# Recognition of a TetR-type domain by a helical minibinder

A tyrosine on one of the target's helices, with an arginine a turn away, lay against the first helix of a 66-residue minibinder. The target was an HTH tetR-type domain-containing protein. All structures and changes in binding described here came from computation, not measurement.

Target sequence: MQRALKGTRTKRKLADALKDLLETRPLERVRVHHLTDLCEIHRQTFYYHFADVYQLFDWSVQEDGAELAARLAASPGWREALETLLQAIPPRRGWFLAVLNQASPESRQAFFDGLLAPIAEKAGISGPGGVSAILLSLLEKWIRDGCGPVPEGMAVLLEQMTDRPGREESGVPG

Starting binder: MPELSSEEELAELLEEFAESLRYAGVSPNDPTLQRRHLRQAAAVAENPEGAEEFRRIFFEFVREQQ

Folding the sequences together gives this model.
């Protein structure tokens, strides 16, 4: 137990340092020594856990993505889940940009589907593929534009879909 | 840490590749590792010639690991 907790803490320190660095530089410019200096560990300790910075990044996407998704799923309703998501992104905008830019299309889609599906489900939207795509497009633009004013279109879209029996708004079945 | 020149950053990338081989035990011929390093180098290089020079140096190093 103590060894597992120490290994988990080291991986989390490295992931947090990565997220801090990604606020000022792209993933391609993050070096192992940047991470180990910030975490005050030896380079060999990094390589015990990860082969390269990209493997650390992949781990953070899986671990912290799942943690955020669980928080959204635990929310009492879709409005609270959406607010939680929109508050989580600006402090880690660089990391979310790295997911948008650096993850494979499949991994990026799985990550954002995992976040948006609980929100759509709480809104009572069955088969939310089309709604999730629209929400992702709005979210992506907000992130790329610097996380300025919260996009009202997300809440409006979910309100409209909740009030309707079908999902035929665009002429595309949901 | 002070801003490094493109040439200095490329040297750090090669060193990281060597460290991955030594400490993480990855293969120098791992195509994913190679593509990631070459993509990083292209992002760091100031021009296509620098990226191409790094590519030559990188694969010379890979050959030396055989």
């Amino acid at each position: 137990m103590q060894r597992a907790l120490k290994g988990t803490r080291t991986k989390r320190k490295l992931a947090d340092a990565l997220k801090d660095l990604l606020e000022t530089r792209p993933l391609e410019r993050v070096r192992v020594h940047h991470l180990t200096d910030l975490c005050e560990i030896h380079r060999q300790t990094f390589y015990y856990h990860f082969a390269d910075v990209y493997q650390l990044f992949d781990w953070s996407v899986q671990e912290d993505g799942a943690e955020l998704a669980a928080r959204l799923a635990a929310s009492p309703g879709w409005r609270e889940a959406l607010e939680t998501l929109l508050q989580a992104i600006p402090p880690r905008r660089g990391w979310f940009l790295a997911v948008l830019n650096q993850a494979s299309p499949e991994s990026r889609q799985a990550f954002f589907d995992g976040l948006l599906a609980p929100i759509a489900e709480k809104a009572g939207i069955s088969g939310p593929g089309g709604v999730s795509a629209i929400l992702l497009s709005l979210l992506e633009k907000w992130i790329r534009d610097g996380c300025g004013p919260v996009p009202e279109g997300m809440a409006v879209l979910l309100e409209q879909m909740t009030d309707r029996p079908g999902r035929e708004e665009s002429g595309v079945p949901g | 840490m002070p801003e490094l020149s493109s040439e200095e950053e490329l040297a750090e990338l090669l060193e990281e590749f060597a460290e991955s081989l030594r400490y993480a035990g990855v293969s120098p011929n791992d195509p994913t590792l190679q593509r990631r390093h070459l993509r990083q180098a292209a992002a760091v290089a100031e021009n296509p010639e620098g990226a191409e020079e790094f590519r030559r140096i990188f694969f010379e190093f890979v050959r030396e690991q055989q």

That tyrosine was target Tyr47, and its neighbour was Arg43. The binder's second helix lay across target Glu28, Arg29, Asp52 and Tyr54. Every edit was made in the binder, and each variant was built from and compared with the reference, the best design so far.

## 1. Ser20Asn + Tyr23Phe + Leu33Asp + Ala43Glu

Ser20 hydrogen-bonded to the target's Ala51 backbone, Tyr23 lay against its Gln44 and Tyr47, Leu33 against Asp52, and Ala43 against Glu28 and Arg29. Of the two designs, the reference was predicted to be much the better binder. The variant had no reliable placement. Putting new carboxylates beside target Asp52 and Glu28 may have caused repulsion.

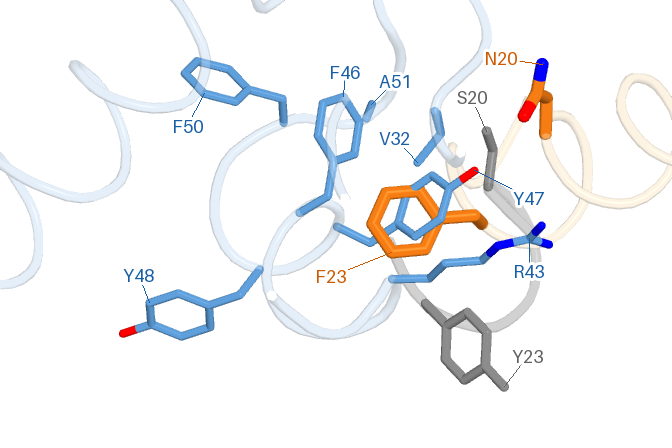
Tyr23Phe and Ser20Asn overlaid on the reference pose, with old side chains gray, new ones orange, and target residues, including Tyr47 and Ala51, blue. In every panel, a dashed line is a polar contact in that particular model; the description keeps to bonds found in a majority of the models.

## 2. Glu9Thr + Arg36Met

Glu9 formed a salt bridge with target Arg29, while Arg36 bridged to target Asp52 and Asp58 and rested on Tyr54. After these edits, the binder showed a loss in predicted affinity. Met36 kept only the tyrosine contact, and Thr9 grazed target Arg31. Losing polar pairing at either position could have been responsible.

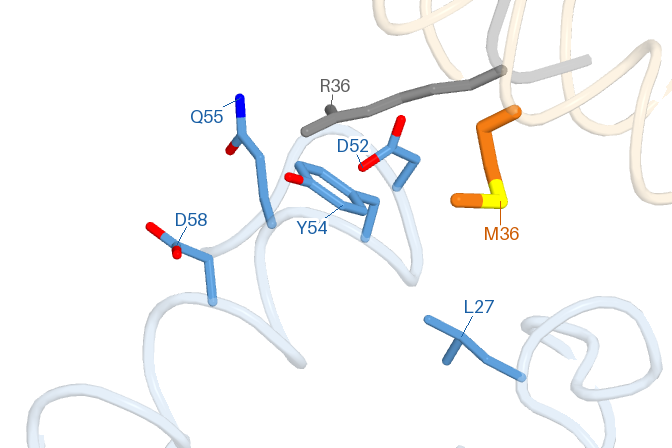
Arg36Met beside target Asp52, Tyr54 and Asp58.

## 3. Glu12Val + Glu19Phe + Ala24Val + Arg36Phe

Glu12 hydrogen-bonded to target His33, Glu19 paired with target Arg43, Ala24 met target Tyr47 and Ala51, and Arg36 held its two aspartates. The combination was a heavy loser for predicted binding. No dependable complex emerged, plausibly because hydrophobic side chains left the target's polar groups without partners.

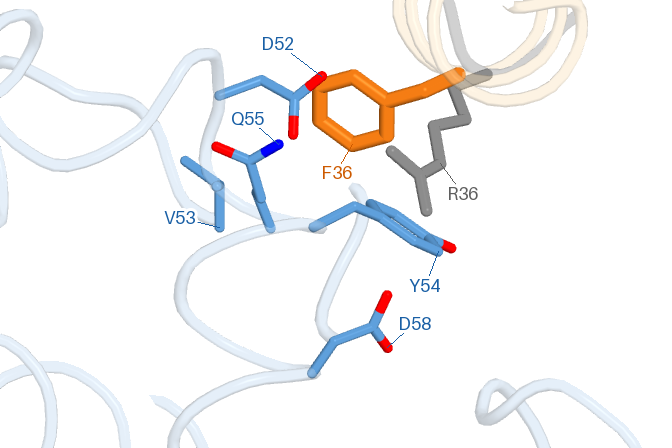
Arg36Phe with target Asp52, Tyr54 and Asp58.

## 4. Ser20Trp + Arg39Tyr

Ser20 bonded to the target's Ala51 backbone, whereas Arg39 only brushed its Tyr54 and Gln102. The binder bearing both edits was predicted to stick far worse than the reference. Its position was uncertain, but an indole probably needed more room than the serine's close approach to the backbone allowed.

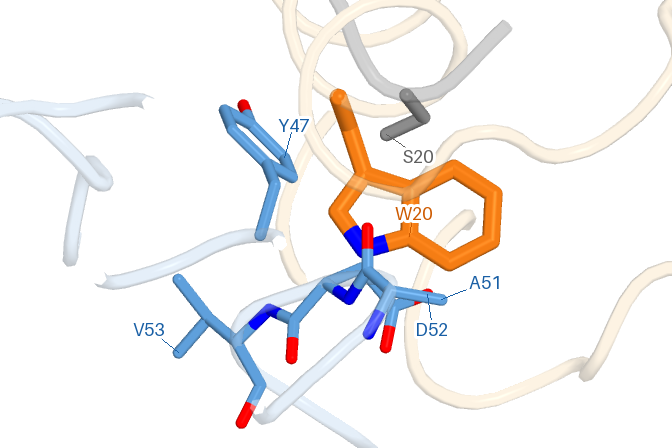
Ser20Trp overlaid on the reference pose, near target Tyr47, Ala51 and Asp52.

## 5. Glu19Trp + Tyr23Gln

Glu19 paired with target Arg43 and hydrogen-bonded to target Tyr47, which Tyr23 also contacted. Between reference and variant, the prediction strongly favored the reference. The variant could not be placed with confidence. It may have suffered from surrendering both a charge and a nonpolar surface at the same target helix.

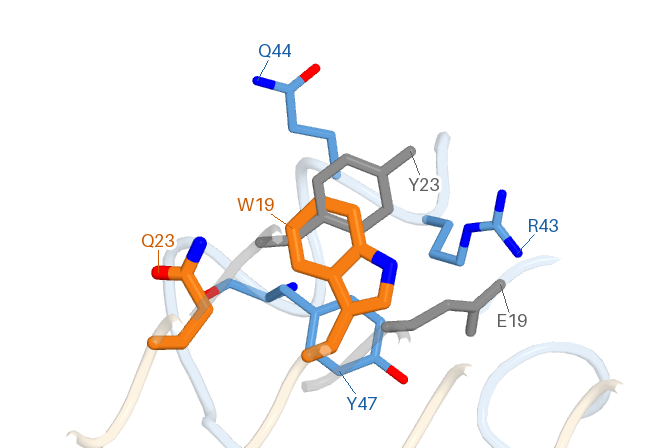
Glu19Trp and Tyr23Gln with target Arg43, Gln44 and Tyr47.

## 6. Leu13Val + Glu19Asp

Leu13 rested on target Arg31, and Glu19 engaged target Arg43 and Tyr47. With both shortened, the binder gained predicted affinity and became the reference. Asp19 kept the salt bridge and packing but lost the hydrogen bond to the tyrosine, while Val13 scarcely reached target Arg31. That hydrogen bond appeared dispensable, although the contacts did not explain the gain.

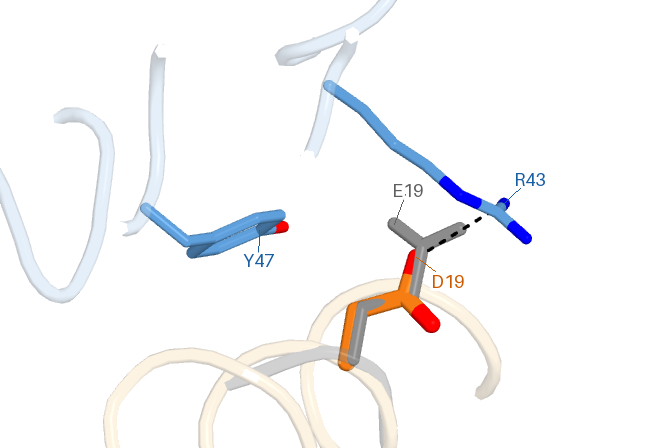
Glu19Asp beside target Arg43 and Tyr47.

## 7. Glu9Asn + Arg36Lys + Arg39Gly + Val44Ala

Glu9 paired with target Arg29, and Arg36 with target Asp52 and Asp58. Arg39 leaned on target Glu28, and Val44 skimmed target Arg29 and Arg31. This set counted as a severe loser for modelled binding. Of those salt bridges, only the one to Asp58 survived, through Lys36, and Gly39 and Ala44 made no lasting contact. Glycine may also have destabilized the second helix.

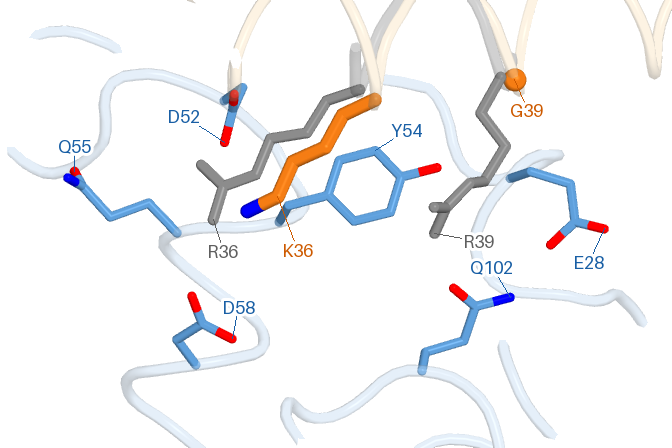
Arg36Lys and Arg39Gly with target Glu28, Asp52, Tyr54 and Asp58.

## 8. Val13Phe + Arg36Met

Val13 lightly touched target Arg31, and Arg36 engaged target Asp52, Tyr54 and Asp58. The edited binder was expected to hold the target far less well than the reference. No trustworthy pose was found. Methionine again offered the aspartates no polar partner, and phenylalanine may have crowded the first helix's contact.

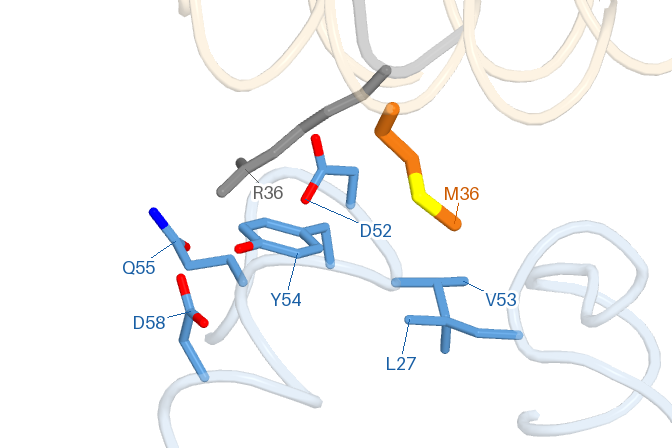
Arg36Met among target Leu27, Asp52, Tyr54 and Asp58.

## 9. Val13Ile + Tyr23Asp + His37Phe + Glu60Ala

Tyr23 covered target Arg43, Gln44 and Tyr47. Val13 and His37 grazed target Arg31 and Asp52 respectively, and Glu60, in the third helix, had no steady partner. The better predicted binder was the reference, by a wide margin. The variant's placement was unresolved, though aspartate seemed a poor substitute for the broad packing surface at position 23.

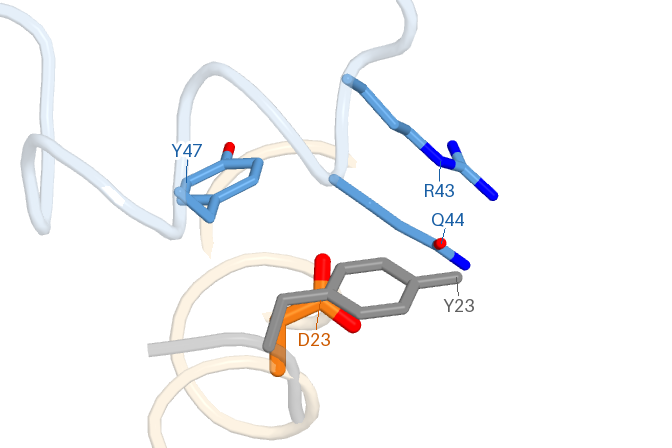
Tyr23Asp overlaid on the reference pose, near target Arg43, Gln44 and Tyr47.

## 10. Glu12Ser + Tyr23Leu

Glu12 hydrogen-bonded to target His33, and Tyr23 lay across target Arg43, Gln44 and Tyr47. After the edits, computed affinity fell steeply. No convincing pose remained. Serine was perhaps too short to reach the histidine, but this pairing could not separate the two effects.

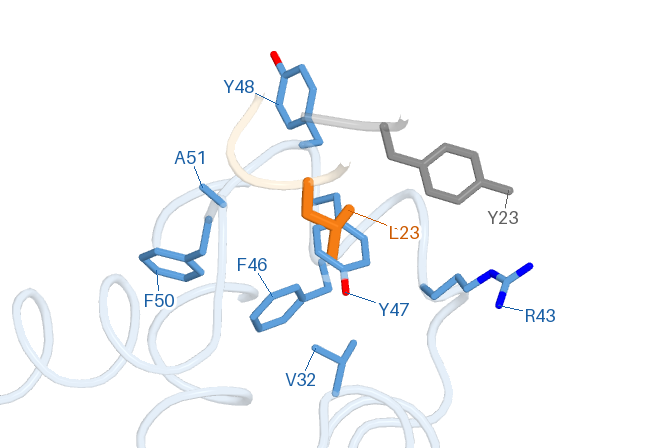
Tyr23Leu overlaid on the reference pose, near target Arg43 and Tyr47.

## 11. Asn29Tyr + Arg36Asn

Binder Asn29 sat in a loop without steady target contact, while Arg36 bridged target Asp52 and Asp58. The pair was a winner for predicted binding and was carried forward. Asn36 hydrogen-bonded to target Asp52 and lay against Tyr54, which binder Arg39 now also contacted. Tyr29 remained unengaged. A compact, neutral hydrogen-bonding group apparently could replace the salt bridges, though the loop edit may have contributed.

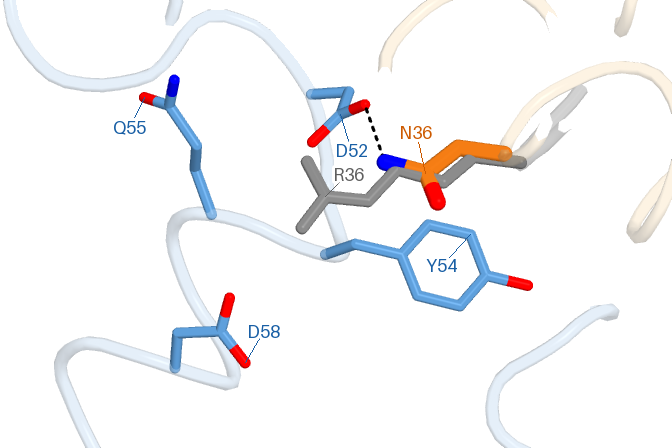
Arg36Asn beside target Asp52, Tyr54 and Asp58.

## 12. Tyr23Phe + Ser27Asp + Asn36Arg + His37Phe

Tyr23 contacted target Arg43, Gln44 and Tyr47, Asn36 bonded to target Asp52, His37 brushed that aspartate, and Ser27 had no steady partner. The binder with these edits was predicted to stick worse than the reference. Arg36 recovered its salt bridges and Phe37 met the aspartate, but Phe23 lost target Arg43, and binder Glu12, Leu33 and Arg39 each lost a contact. The scattered losses seemingly outweighed the gains.

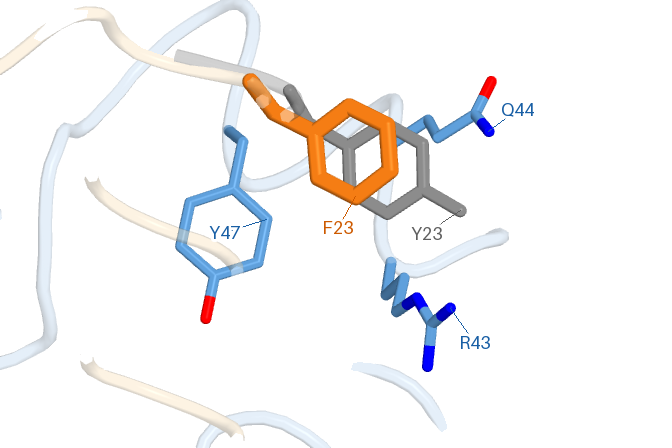
Tyr23Phe with target Arg43, Gln44 and Tyr47.

## 13. Ser5Thr + Glu16Asp + Tyr23Leu + Ile57Arg

Glu16 lay on target Arg31 and Val32, bonding to the latter's backbone, and Tyr23 covered target Arg43, Gln44 and Tyr47. Ser5 and Ile57 made no steady contact. Of the two designs, the variant was the better predicted binder, and it became the reference.

Asp16 kept the backbone bond and added a salt bridge to target Arg43 and a hydrogen bond from its own backbone to target Tyr47. Leu23 preserved the packing, so a ring seemed unnecessary there, while Thr5 and Arg57 stayed unengaged. The richer network around Asp16 was a plausible, though unisolated, cause.

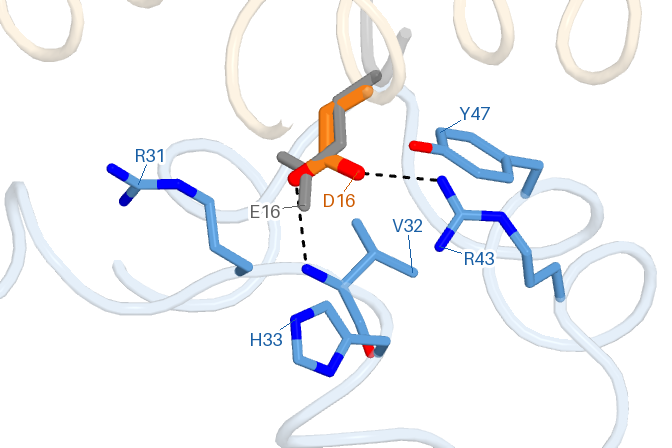
Glu16Asp among target Arg31, Val32, Arg43 and Tyr47.

## 14. Glu12Ser + Asp19Asn + Ser20Asp + Leu33Met

Glu12 and Asp19 paired with target Arg31 and Arg43 respectively, Ser20 bonded to target Ala51, and Leu33 touched target Asp52. The edits brought a large loss in predicted affinity. No reliable arrangement emerged, possibly because two arginines lost acidic partners while a new acid arrived near target Asp52.

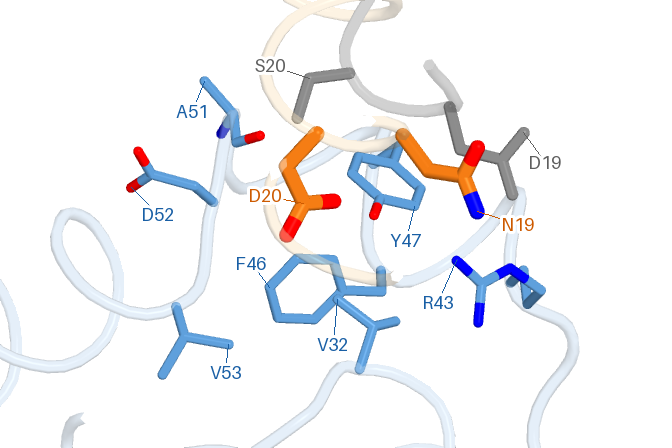
Ser20Asp and Asp19Asn overlaid on the reference pose, near target Arg43, Ala51 and Asp52.

## 15. His37Asn + Arg39Trp

His37 rested on target Asp52, while Arg39 paired with target Glu28 and lay against Tyr54. This pair was a decided loser for computed binding. The complex was poorly defined. Tryptophan could not supply the salt bridge, and asparagine may have offered too little packing surface.

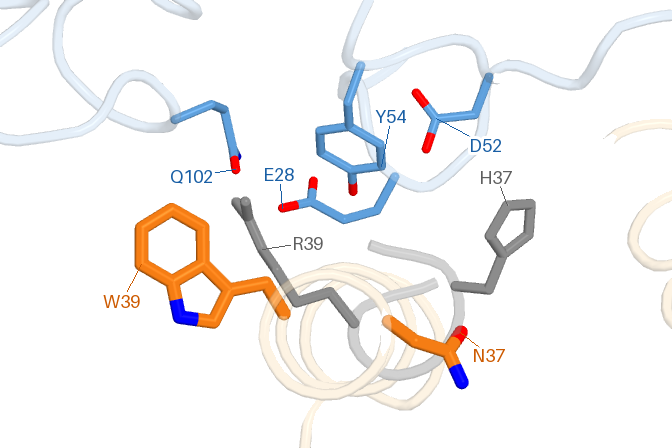
Arg39Trp and His37Asn overlaid on the reference pose, near target Glu28, Asp52 and Tyr54.

## 16. Val13Leu + Asp19Glu

Val13 contacted target Arg31, and Asp19 engaged target Arg43 and Tyr47. With both starting residues restored, the binder was predicted to stick far worse than the reference. Each kept its partners, but binder Asp16 lost its hydrogen bond and packing with target Val32 and gained a bridge to target Arg31. The longer side chains may have disturbed the residue lying between them.

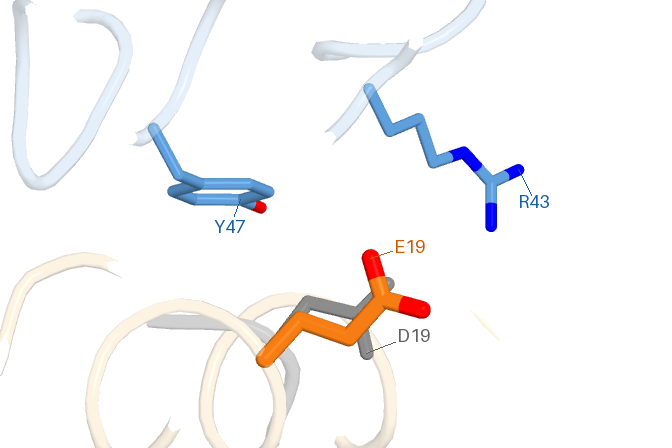
Asp19Glu beside target Arg43 and Tyr47.

## 17. Glu12Tyr + Leu23Ile + Ala43Met + Val44Trp

Glu12 held target Arg31 and His33, and Leu23 covered target Arg43, Gln44 and Tyr47. Binder Ala43 bonded through its backbone to target Arg29, which Val44 skimmed. The reference was by far the stronger predicted binder of the two. Tyr12 kept only packing against target Arg31, Ile23 lost target Arg43, and Met43 lost the backbone bond. Trp44 lay on target Arg29, whose bridge to binder Glu9 vanished. Added bulk probably displaced useful polar contacts.

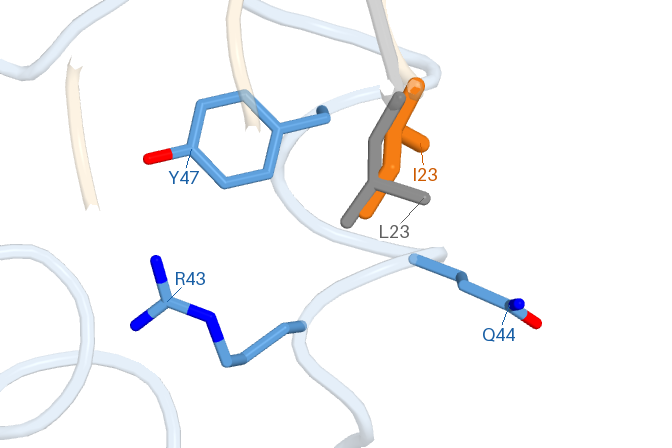
Leu23Ile with target Arg43, Gln44 and Tyr47.

## 18. Glu12Arg + Ala24Ser + Arg39Lys + Ala43Glu

Glu12 paired with target Arg31, and Arg39 with target Glu28. Ala24 touched target Tyr47, and Ala43 met target Glu28 and Arg29. The set was a major loser for predicted binding. Ser24 gained hydrogen bonds to the target backbone and Glu43 bridged to target Arg29, but the salt bridges from binder positions 9, 12 and 39 disappeared. Glu43 may simply have taken Glu9's partner, while Arg12 reversed a complementary charge.

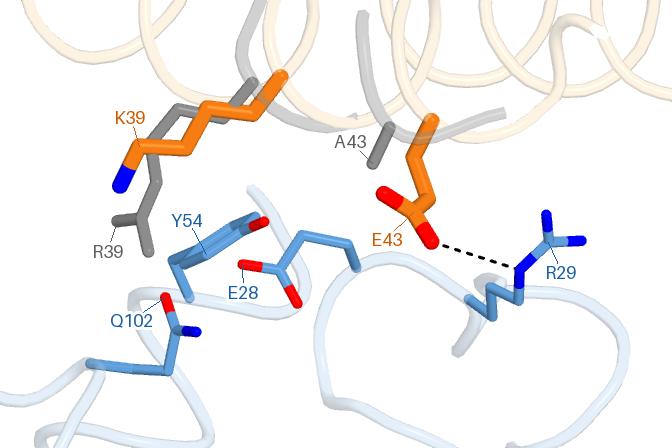
Ala43Glu and Arg39Lys with target Glu28, Arg29 and Tyr54.

## 19. Asp16Glu + Leu23Phe + Asn36Arg + Gln40Arg

Asp16 linked target Val32, Arg43 and Tyr47, the last two also touched by Leu23. Asn36 bonded to target Asp52, and Gln40 to the target's Val30 backbone. After these edits, modelled affinity dropped far below that of the reference. Phe23 kept its packing and Arg36 regained its bridges, but Glu16 lost target Arg43 and Tyr47, and Arg40 sat close to target Arg31. The thinner network and like-charge repulsion were both likely costs.

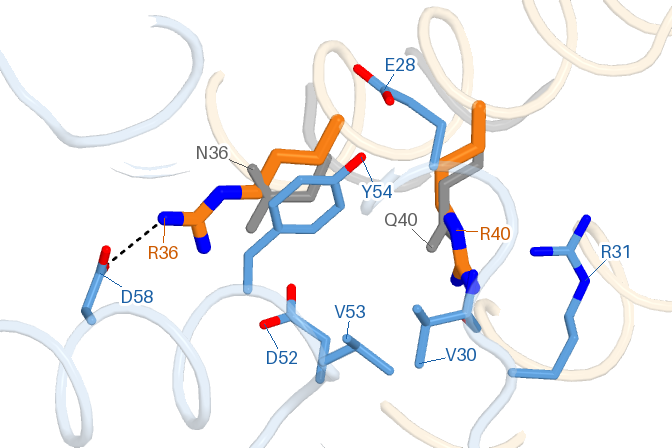
Gln40Arg and Asn36Arg with target Glu28, Arg31, Asp52 and Asp58.

## What the target asked of a binder

The best design was variant 13, predicted to bind far better than the start. It carried Ser5Thr + Leu13Val + Glu16Asp + Glu19Asp + Tyr23Leu + Asn29Tyr + Arg36Asn + Ile57Arg.

Final binder: MPELTSEEELAEVLEDFADSLRLAGVSPYDPTLQRNHLRQAAAVAENPEGAEEFRRRFFEFVREQQ

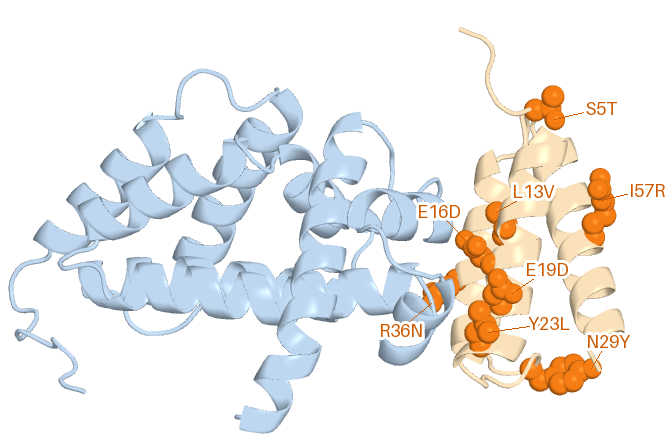
The final complex, with the target pale blue, the binder pale orange, and side chains that differ from the start as orange spheres.

The predictions favored an acidic first helix facing the target's arginines: Glu9 for Arg29, Glu12 for Arg31, and the short Asp16 and Asp19 for Arg43. Small binder residues at 13, 20 and 24 accompanied them, and Leu23 supplied nonpolar packing against target Tyr47. On the second helix, they favored Leu33, Asn36 and His37 around target Asp52, Arg39 and neutral Gln40 against target Glu28 and Tyr54, and a small Ala43.

Designs fared worse in prediction when they removed those acids, put bulk at the close approaches, placed like charges together, or made position 23 strongly polar or position 36 hydrophobic. Because edits always came in groups, these preferences remained inferences, but together they pointed to compact, complementary side chains that left their neighbours' contacts intact.